User: How can a nanobody grip a mostly helical patch where greasy side chains lie beside backbone groups that need polar partners? The target is a metal-dependent hydrolase from unclassified Elusimicrobiota, possibly one domain of it.

Target: MAACITPKRVNVKPAEAEVKFQRLVSAWAKKIHAEPSRIRFQKMTKKWASCSTAGQITFNTALFAKSRKFQEAVVVHELVHLLVPNHGKLFRSIFLSFVPVGEKIFKGVSC

Starting nanobody: EVQLVESGGGLVQAGGSLRLSCVASGIGRSLYNAAWYRQPPGNERDWVATIIGELTLSADSVKGRFTVSRDNAKNTLYLQMNSLEPEDTATYYCWDINRKIWGQGTLVTVSS

The two are predicted to dock like this:
């Protein structure tokens, strides 16, 4: 998922893009009742996001250039890790209940 | 400061039913994302059923027999257990997923 990050276009100022992304994260966190302890933004070469055991989520700044649907899929994916960190089947069921096409979205990302 | 208290356990004959309750107190917040686990005597704690938002899921061993539900107004999680089998004998625990706290447990004993 994280490999082959090639951002090509940024149509908004970085500070504005980060604020819009933070609002997206907040909206989803409220909807699924999964609040991260801290949110960070960082350029990453191998991953779109990561989640620590303490509930800190780091999002790749390359996400600011991706589609809204891709952004939402990544956000929900990481927020569900706050609820179910190690259950493949259970995690997948919960994730798809919020983002029904999530696997298709991630499969479309070539590495 | 959040406490979870399970109740409704007891002795029941095989084929019978019980409804477990788990009440969250001390915060005025709902028990929104939550799960039931059970610990059979001498064994590890096993997942039973989970409610996340509107989604409910259960372990294959209890599917069709156990139903998890939630009453947000009462801050209460329920587990309806039907067609009980001796293998269901365990201490049942409520787990608050968001706060990562356990209740104290309620014992269910299913006799043959």
């Amino acid at each position: 998922m994280a490999a082959c990050i090639t951002p090509k276009r940024v149509n908004v100022k970085p500070a504005e893009a980060e604020v819009k992304f933070q609002r997206l994260v907040s909206a989803w966190a409220k909807k699924i009742h999964a609040e991260p302890s801290r949110i960070r933004f960082q350029k990453m070469t191998k991953k779109w996001a990561s989640c620590s055991t303490a509930g800190q989520i780091t999002f790749n700044t390359a996400l600011f250039a991706k589609s809204r649907k891709f952004q939402e899929a990544v956000v929900v994916h990481e927020l569900v890790h706050l609820l179910v960190p190690n259950h493949g089947k259970l995690f997948r069921s919960i994730f798809l209940s919020f983002v029904p096409v999530g696997e298709k979205i991630f499969k479309g990302v070539s590495c | 400061e959040v406490q979870l208290v399970e109740s409704g356990g007891g002795l029941v004959q095989a084929g019978g039913s019980l409804r477990l309750s788990c009440v969250a107190s001390g915060i005025g917040r709902s028990l929104y994302n939550a799960a039931w686990y059970r610990q059979p005597p001498g064994n590890e704690r096993d997942w039973v059923a989970t409610i996340i938002g509107e989604l409910t899921l259960s372990a294959d061993s209890v599917k069709g027999r156990f139903t998890v539900s939630r009453d947000n107004a009462k801050n209460t999680l329920y587990l309806q257990m039907n067609s009980l089998e001796p293998e269901d004998t365990a201490t049942y625990y409520c787990w608050d997923i968001n706060r990562k706290i356990w209740g104290q447990g309620t014992l269910v004993t299913v006799s043959s």

Reply: It has to cover the nonpolar surface while replacing any hydrogen bonds to water that it breaks. All structures and binding outcomes here are computational estimates, and none has been measured. Numbering runs sequentially along each chain, and each variant is compared with the baseline, the best design so far.

User: What do L55N and L57S do together in CDR2?

Reply: Binder Leu55 rests on target Ile94 and Ser97, and Leu57 on target Leu90 and Ser93. The variant is about level in silico, so the baseline stays. Asn55 hydrogen-bonds to the Ser97 backbone and touches target Phe98, while Ser57 bonds to Ser93. Polar contacts may offset the lost packing.

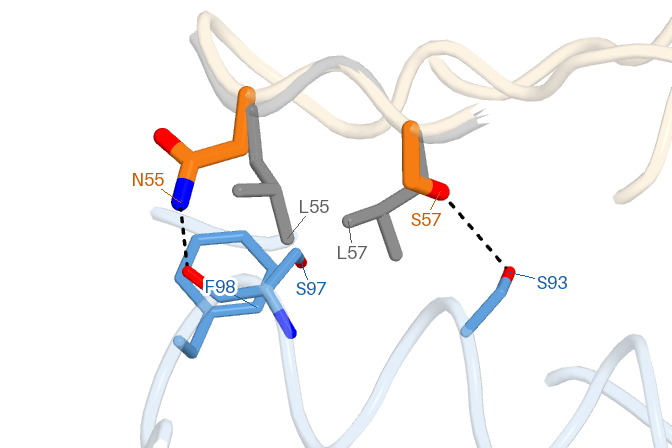
L55N and L57S near target Ser93, Ser97 and Phe98, with old side chains gray, new ones orange and target residues blue. Here and below, any dashes link polar atoms that lie close in one sampled model; the text goes by what most predictions agree on, which may be fewer bonds.

User: What about N98R in CDR3?

Reply: Binder Asn98 hydrogen-bonds to the backbone of target His33. With arginine, the design is less likely to bind, by the model. No reliable pose emerges, but the long, charged side chain may fit poorly where a short amide reaches the backbone.

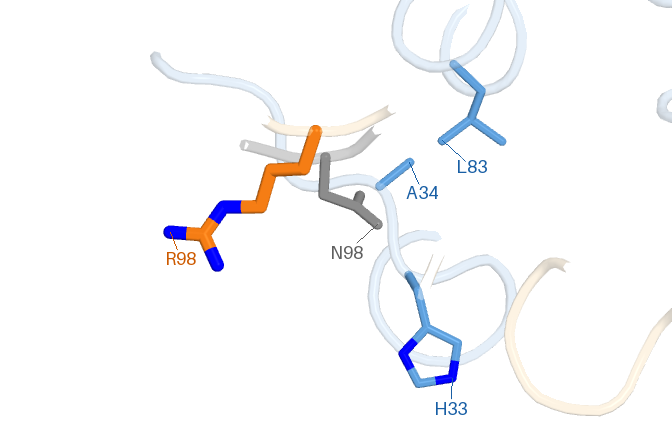
N98R beside target His33, Ala34 and Leu83.

User: And Y32G in CDR1?

Reply: Binder Tyr32 lies against target His33. Removing its ring leaves predicted binding about the same, and tyrosine stays. Glycine only grazes His33, while binder Leu55 gains target Phe98 and Leu57 loses target Leu90. The ring seems to add little overall.

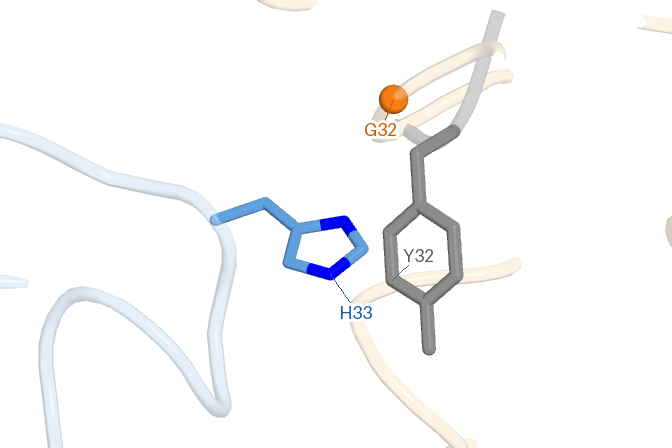
Y32G beside target His33.

User: How does N33L fare next door?

Reply: Binder Asn33 hydrogen-bonds to the backbone of target Ile32 and His33 and touches Leu83. Leucine underperforms in silico and has no dependable pose. It is similar in size but its side chain cannot make those bonds, which probably explains the loss.

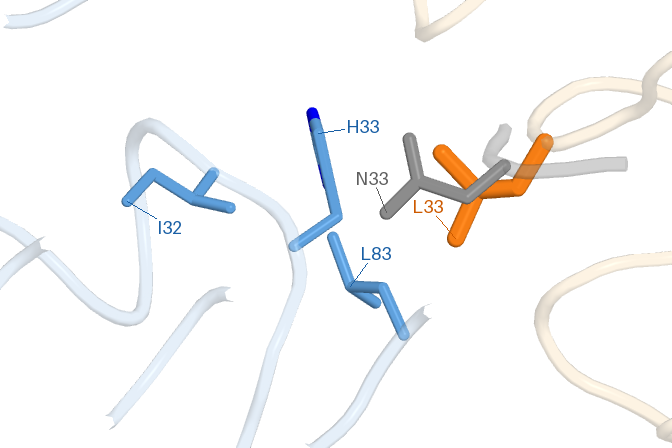
N33L near target Ile32, His33 and Leu83.

User: What happens with K100I?

Reply: Binder Lys100, in CDR3, donates a hydrogen bond to the backbone of target Leu82. By the model, the variant is less likely to bind. Its placement is uncertain, though losing the donor is a plausible cause.

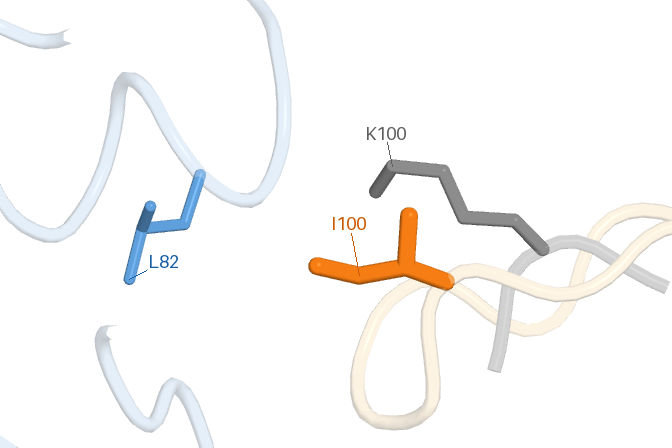
K100I beside target Leu82.

User: And L57Q?

Reply: Binder Leu57 contacts target Leu90 and Ser93. Glutamine performs much the same in silico and is not adopted. It sits against Ser93 and hydrogen-bonds to it, apparently an even trade for leucine's packing.

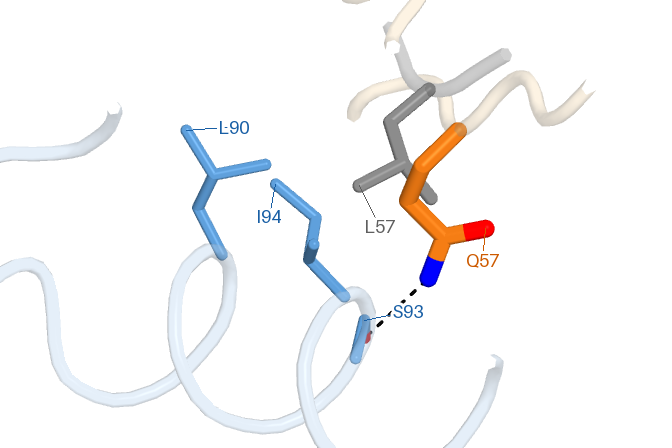
L57Q near target Leu90, Ser93 and Ile94.

User: What does N33M do?

Reply: It replaces the binder amide that bonds to the backbone of target Ile32 and His33. The variant underperforms in silico, without a trustworthy pose. Flexible methionine fails as branched leucine does, suggesting that this position needs hydrogen bonding more than nonpolar bulk.

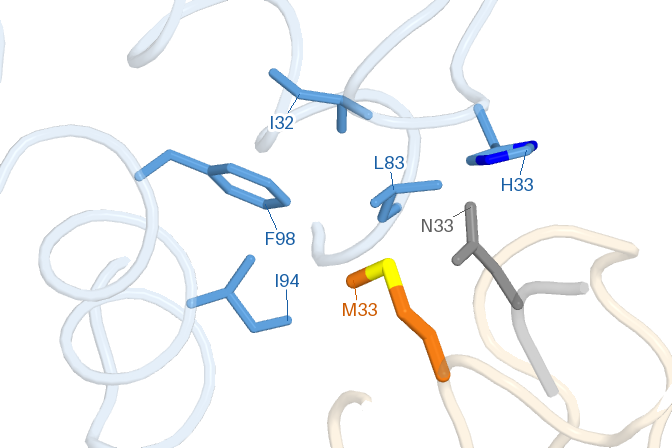
N33M near target Ile32, His33, Leu83, Ile94 and Phe98.

User: How about T50S with L55I?

Reply: In CDR2, Thr50 skims target Leu90, and Leu55 meets target Ile94 and Ser97. The pair roughly ties the baseline in silico and is set aside. Ser50 has no lasting contact, and Ile55 lies on target Ser97 and Phe98. Binder Ile52 loses target Leu83 and Leu57 loses Leu90, at no evident net cost.

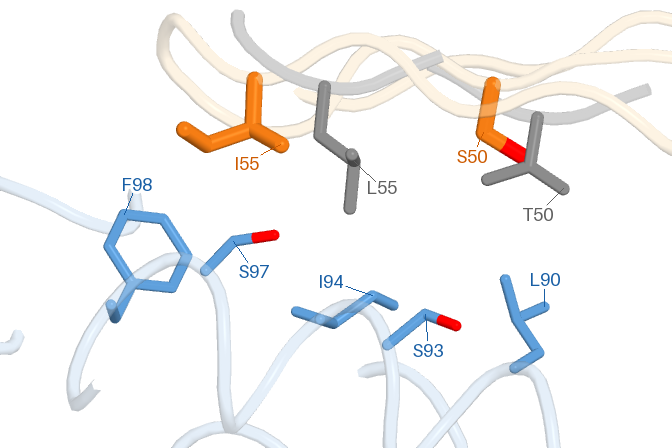
T50S and L55I near target Leu90, Ser93, Ile94, Ser97 and Phe98.

User: What about I97L?

Reply: Binder Ile97, in CDR3, leans on target Leu83. Leucine outperforms it in silico and enters the baseline. Its partner is still Leu83, so the contacts do not explain the gain. Moving the branch farther from the backbone may allow a better fit.

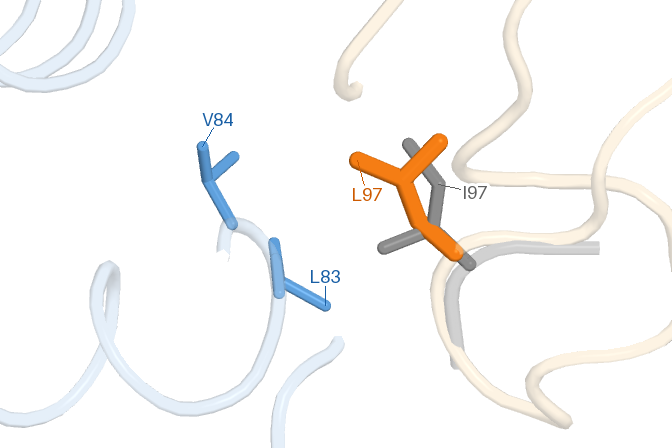
I97L beside target Leu83 and Val84.

User: What do Y32L and T50E do together?

Reply: Binder Tyr32 touches target His33, while Thr50 just brushes target Leu90. This variant is far less likely to bind, by the model, and yields no reliable pose. A charged glutamate beside nonpolar Leu90 could be costly, but neither mutation is isolated.

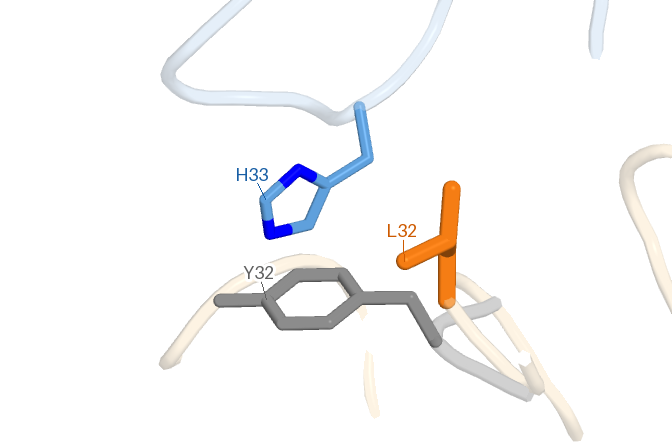
Y32L beside target His33.

User: And G53N?

Reply: Binder Gly53, in CDR2, has no consistent target contact. Predicted binding hardly changes with asparagine, so glycine remains. Asn53 does hydrogen-bond to the backbone of target Lys31, but that may merely replace a bond to water.

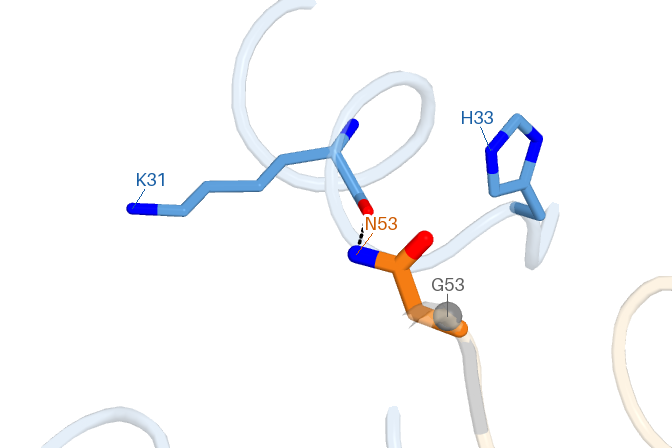
G53N near target Lys31 and His33.

User: How does L57G compare?

Reply: In the current baseline, binder Leu57 covers target Ser93 and Ile94. Glycine underperforms in silico. It makes no stable contact, and binder Leu55 loses Ile94 too. Serine and glutamine offer a hydrogen bond in exchange for leucine's packing, whereas glycine seems to offer nothing.

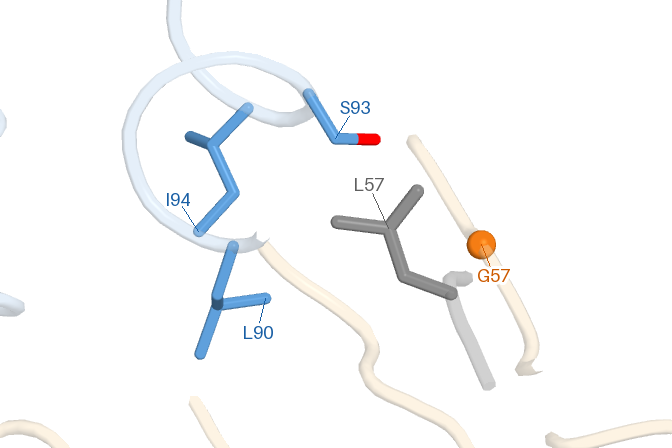
L57G near target Leu90, Ser93 and Ile94.

User: What about K100T?

Reply: Binder Lys100 bonds to the backbone of target Leu82. Threonine makes the design less likely to bind, by the model. It has no steady partner, while binder Thr50 gains target Leu90 and Leu55 loses target Ile94. Together with K100I, this suggests that the position needs both a donor and reach.

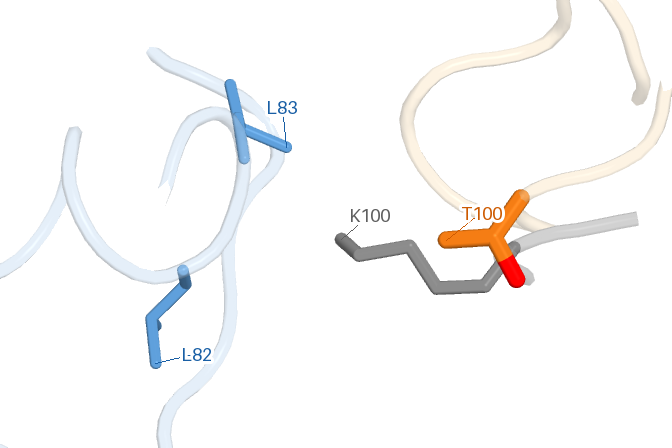
K100T near target Leu82 and Leu83.

User: And Y32I?

Reply: Binder Tyr32 rests on target His33. Isoleucine outperforms it by a wide margin in silico and joins Leu97 in the baseline. It still touches His33. Elsewhere, binder Trp47 and Thr50 gain packing on target Lys89 and Leu90, respectively, while Ile52 loses target Leu83 and Leu55 loses target Ile94. Since glycine here is neutral, removing the ring seems insufficient. A compact branched side chain may seat the nanobody better.

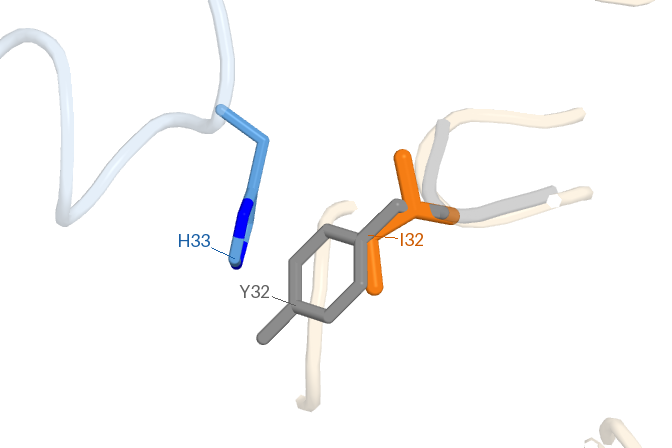
Y32I beside target His33.

User: What happens with T50W and R99K?

Reply: Binder Thr50 now sits on target Leu90, and Arg99 in CDR3 has no regular contact. The pair is more likely to bind, by the model, and both mutations are carried forward. Trp50 spans target Leu90, Ser93, Ile94 and Ser97 and hydrogen-bonds to Ser93, while Lys99 remains unengaged. Binder Leu57 gives up Ser93 and Ile94, and Trp47 loses target Lys89. A broad ring with an NH donor plausibly suits this mixed helical face, though its effect is not separated from R99K.

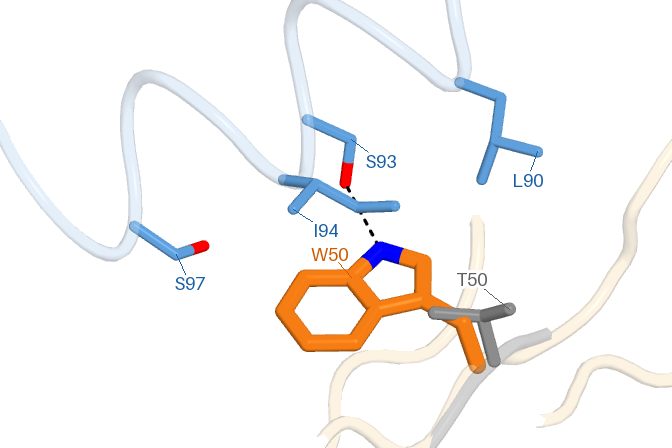
T50W near target Leu90, Ser93, Ile94 and Ser97.

User: How about N33Y with W50L?

Reply: Binder Asn33 bonds to the backbone of target Ile32 and His33, and Trp50 covers the target helix from Leu90 to Ser97. The variant underperforms severely in silico, with no credible pose. Losing both the amide and the broad ring may be responsible, in unknown shares.

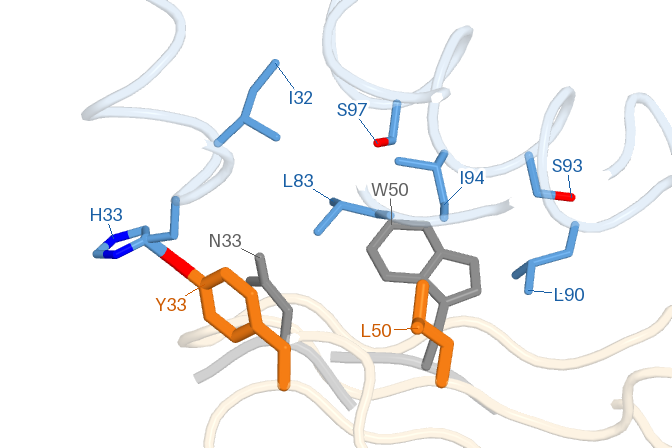
N33Y and W50L near target Ile32, His33, Leu83, Leu90, Ser93, Ile94 and Ser97.

User: And W50S with L97I?

Reply: Binder Trp50 lies along that same helix, and Leu97 touches target Leu83. By the model, this pair is much less likely to bind. Ser50 scarcely reaches target Leu90, while Ile97 keeps Leu83. Binder Trp47 regains target Lys89, and Leu57 regains target Ser93 and Ile94. The lost ring probably matters, but L97I also reverses an earlier gain.

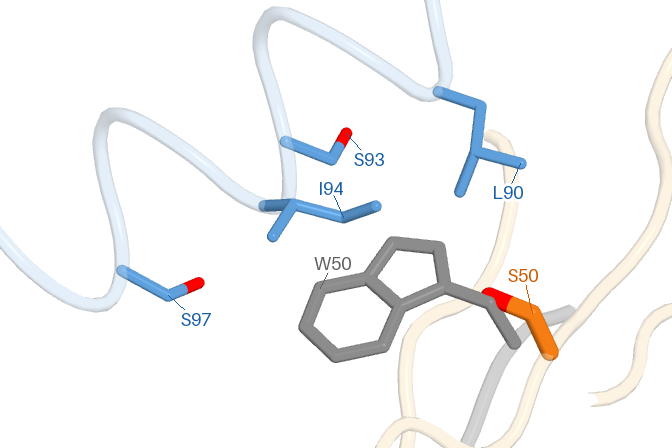
W50S near target Leu90, Ser93, Ile94 and Ser97.

User: Which design comes out best overall?

Reply: The one carrying Y32I, T50W, I97L and R99K. It far outperforms the start in silico, and its interface is predicted with confidence.

Final nanobody: EVQLVESGGGLVQAGGSLRLSCVASGIGRSLINAAWYRQPPGNERDWVAWIIGELTLSADSVKGRFTVSRDNAKNTLYLQMNSLEPEDTATYYCWDLNKKIWGQGTLVTVSS

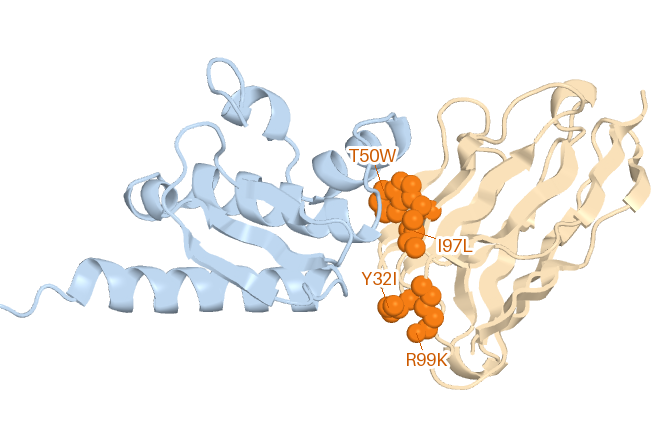
The final complex, with the target pale blue, the binder pale orange and the side chains that differ from the start as orange spheres.

User: What does this target want from a binder?

Reply: The predictions favor polar side chains that reach its backbone: binder Asn33 to target Ile32 and His33, Asn98 to target His33, and the long Lys100 to target Leu82.

Around those bonds, they favor well-shaped nonpolar packing, with binder Ile32 on target His33 and Leu97 on target Leu83. A large aromatic at binder position 50 appears to suit the helix from target Leu90 to Ser97, although that evidence comes from paired mutations. Binder Trp47 adds cover on target Leu90 and Ser93, Ile52 on target Ile32, Ile94 and Phe98, and Leu55 on Phe98.

Before Trp50 arrives, binder positions 53, 55 and 57 accept polar replacements without predicted gain, but glycine at 57 is unfavorable. The predictions also argue against nonpolar replacements at 33, arginine at 98, short branched residues at 100 and, less certainly, giving up the ring at 50.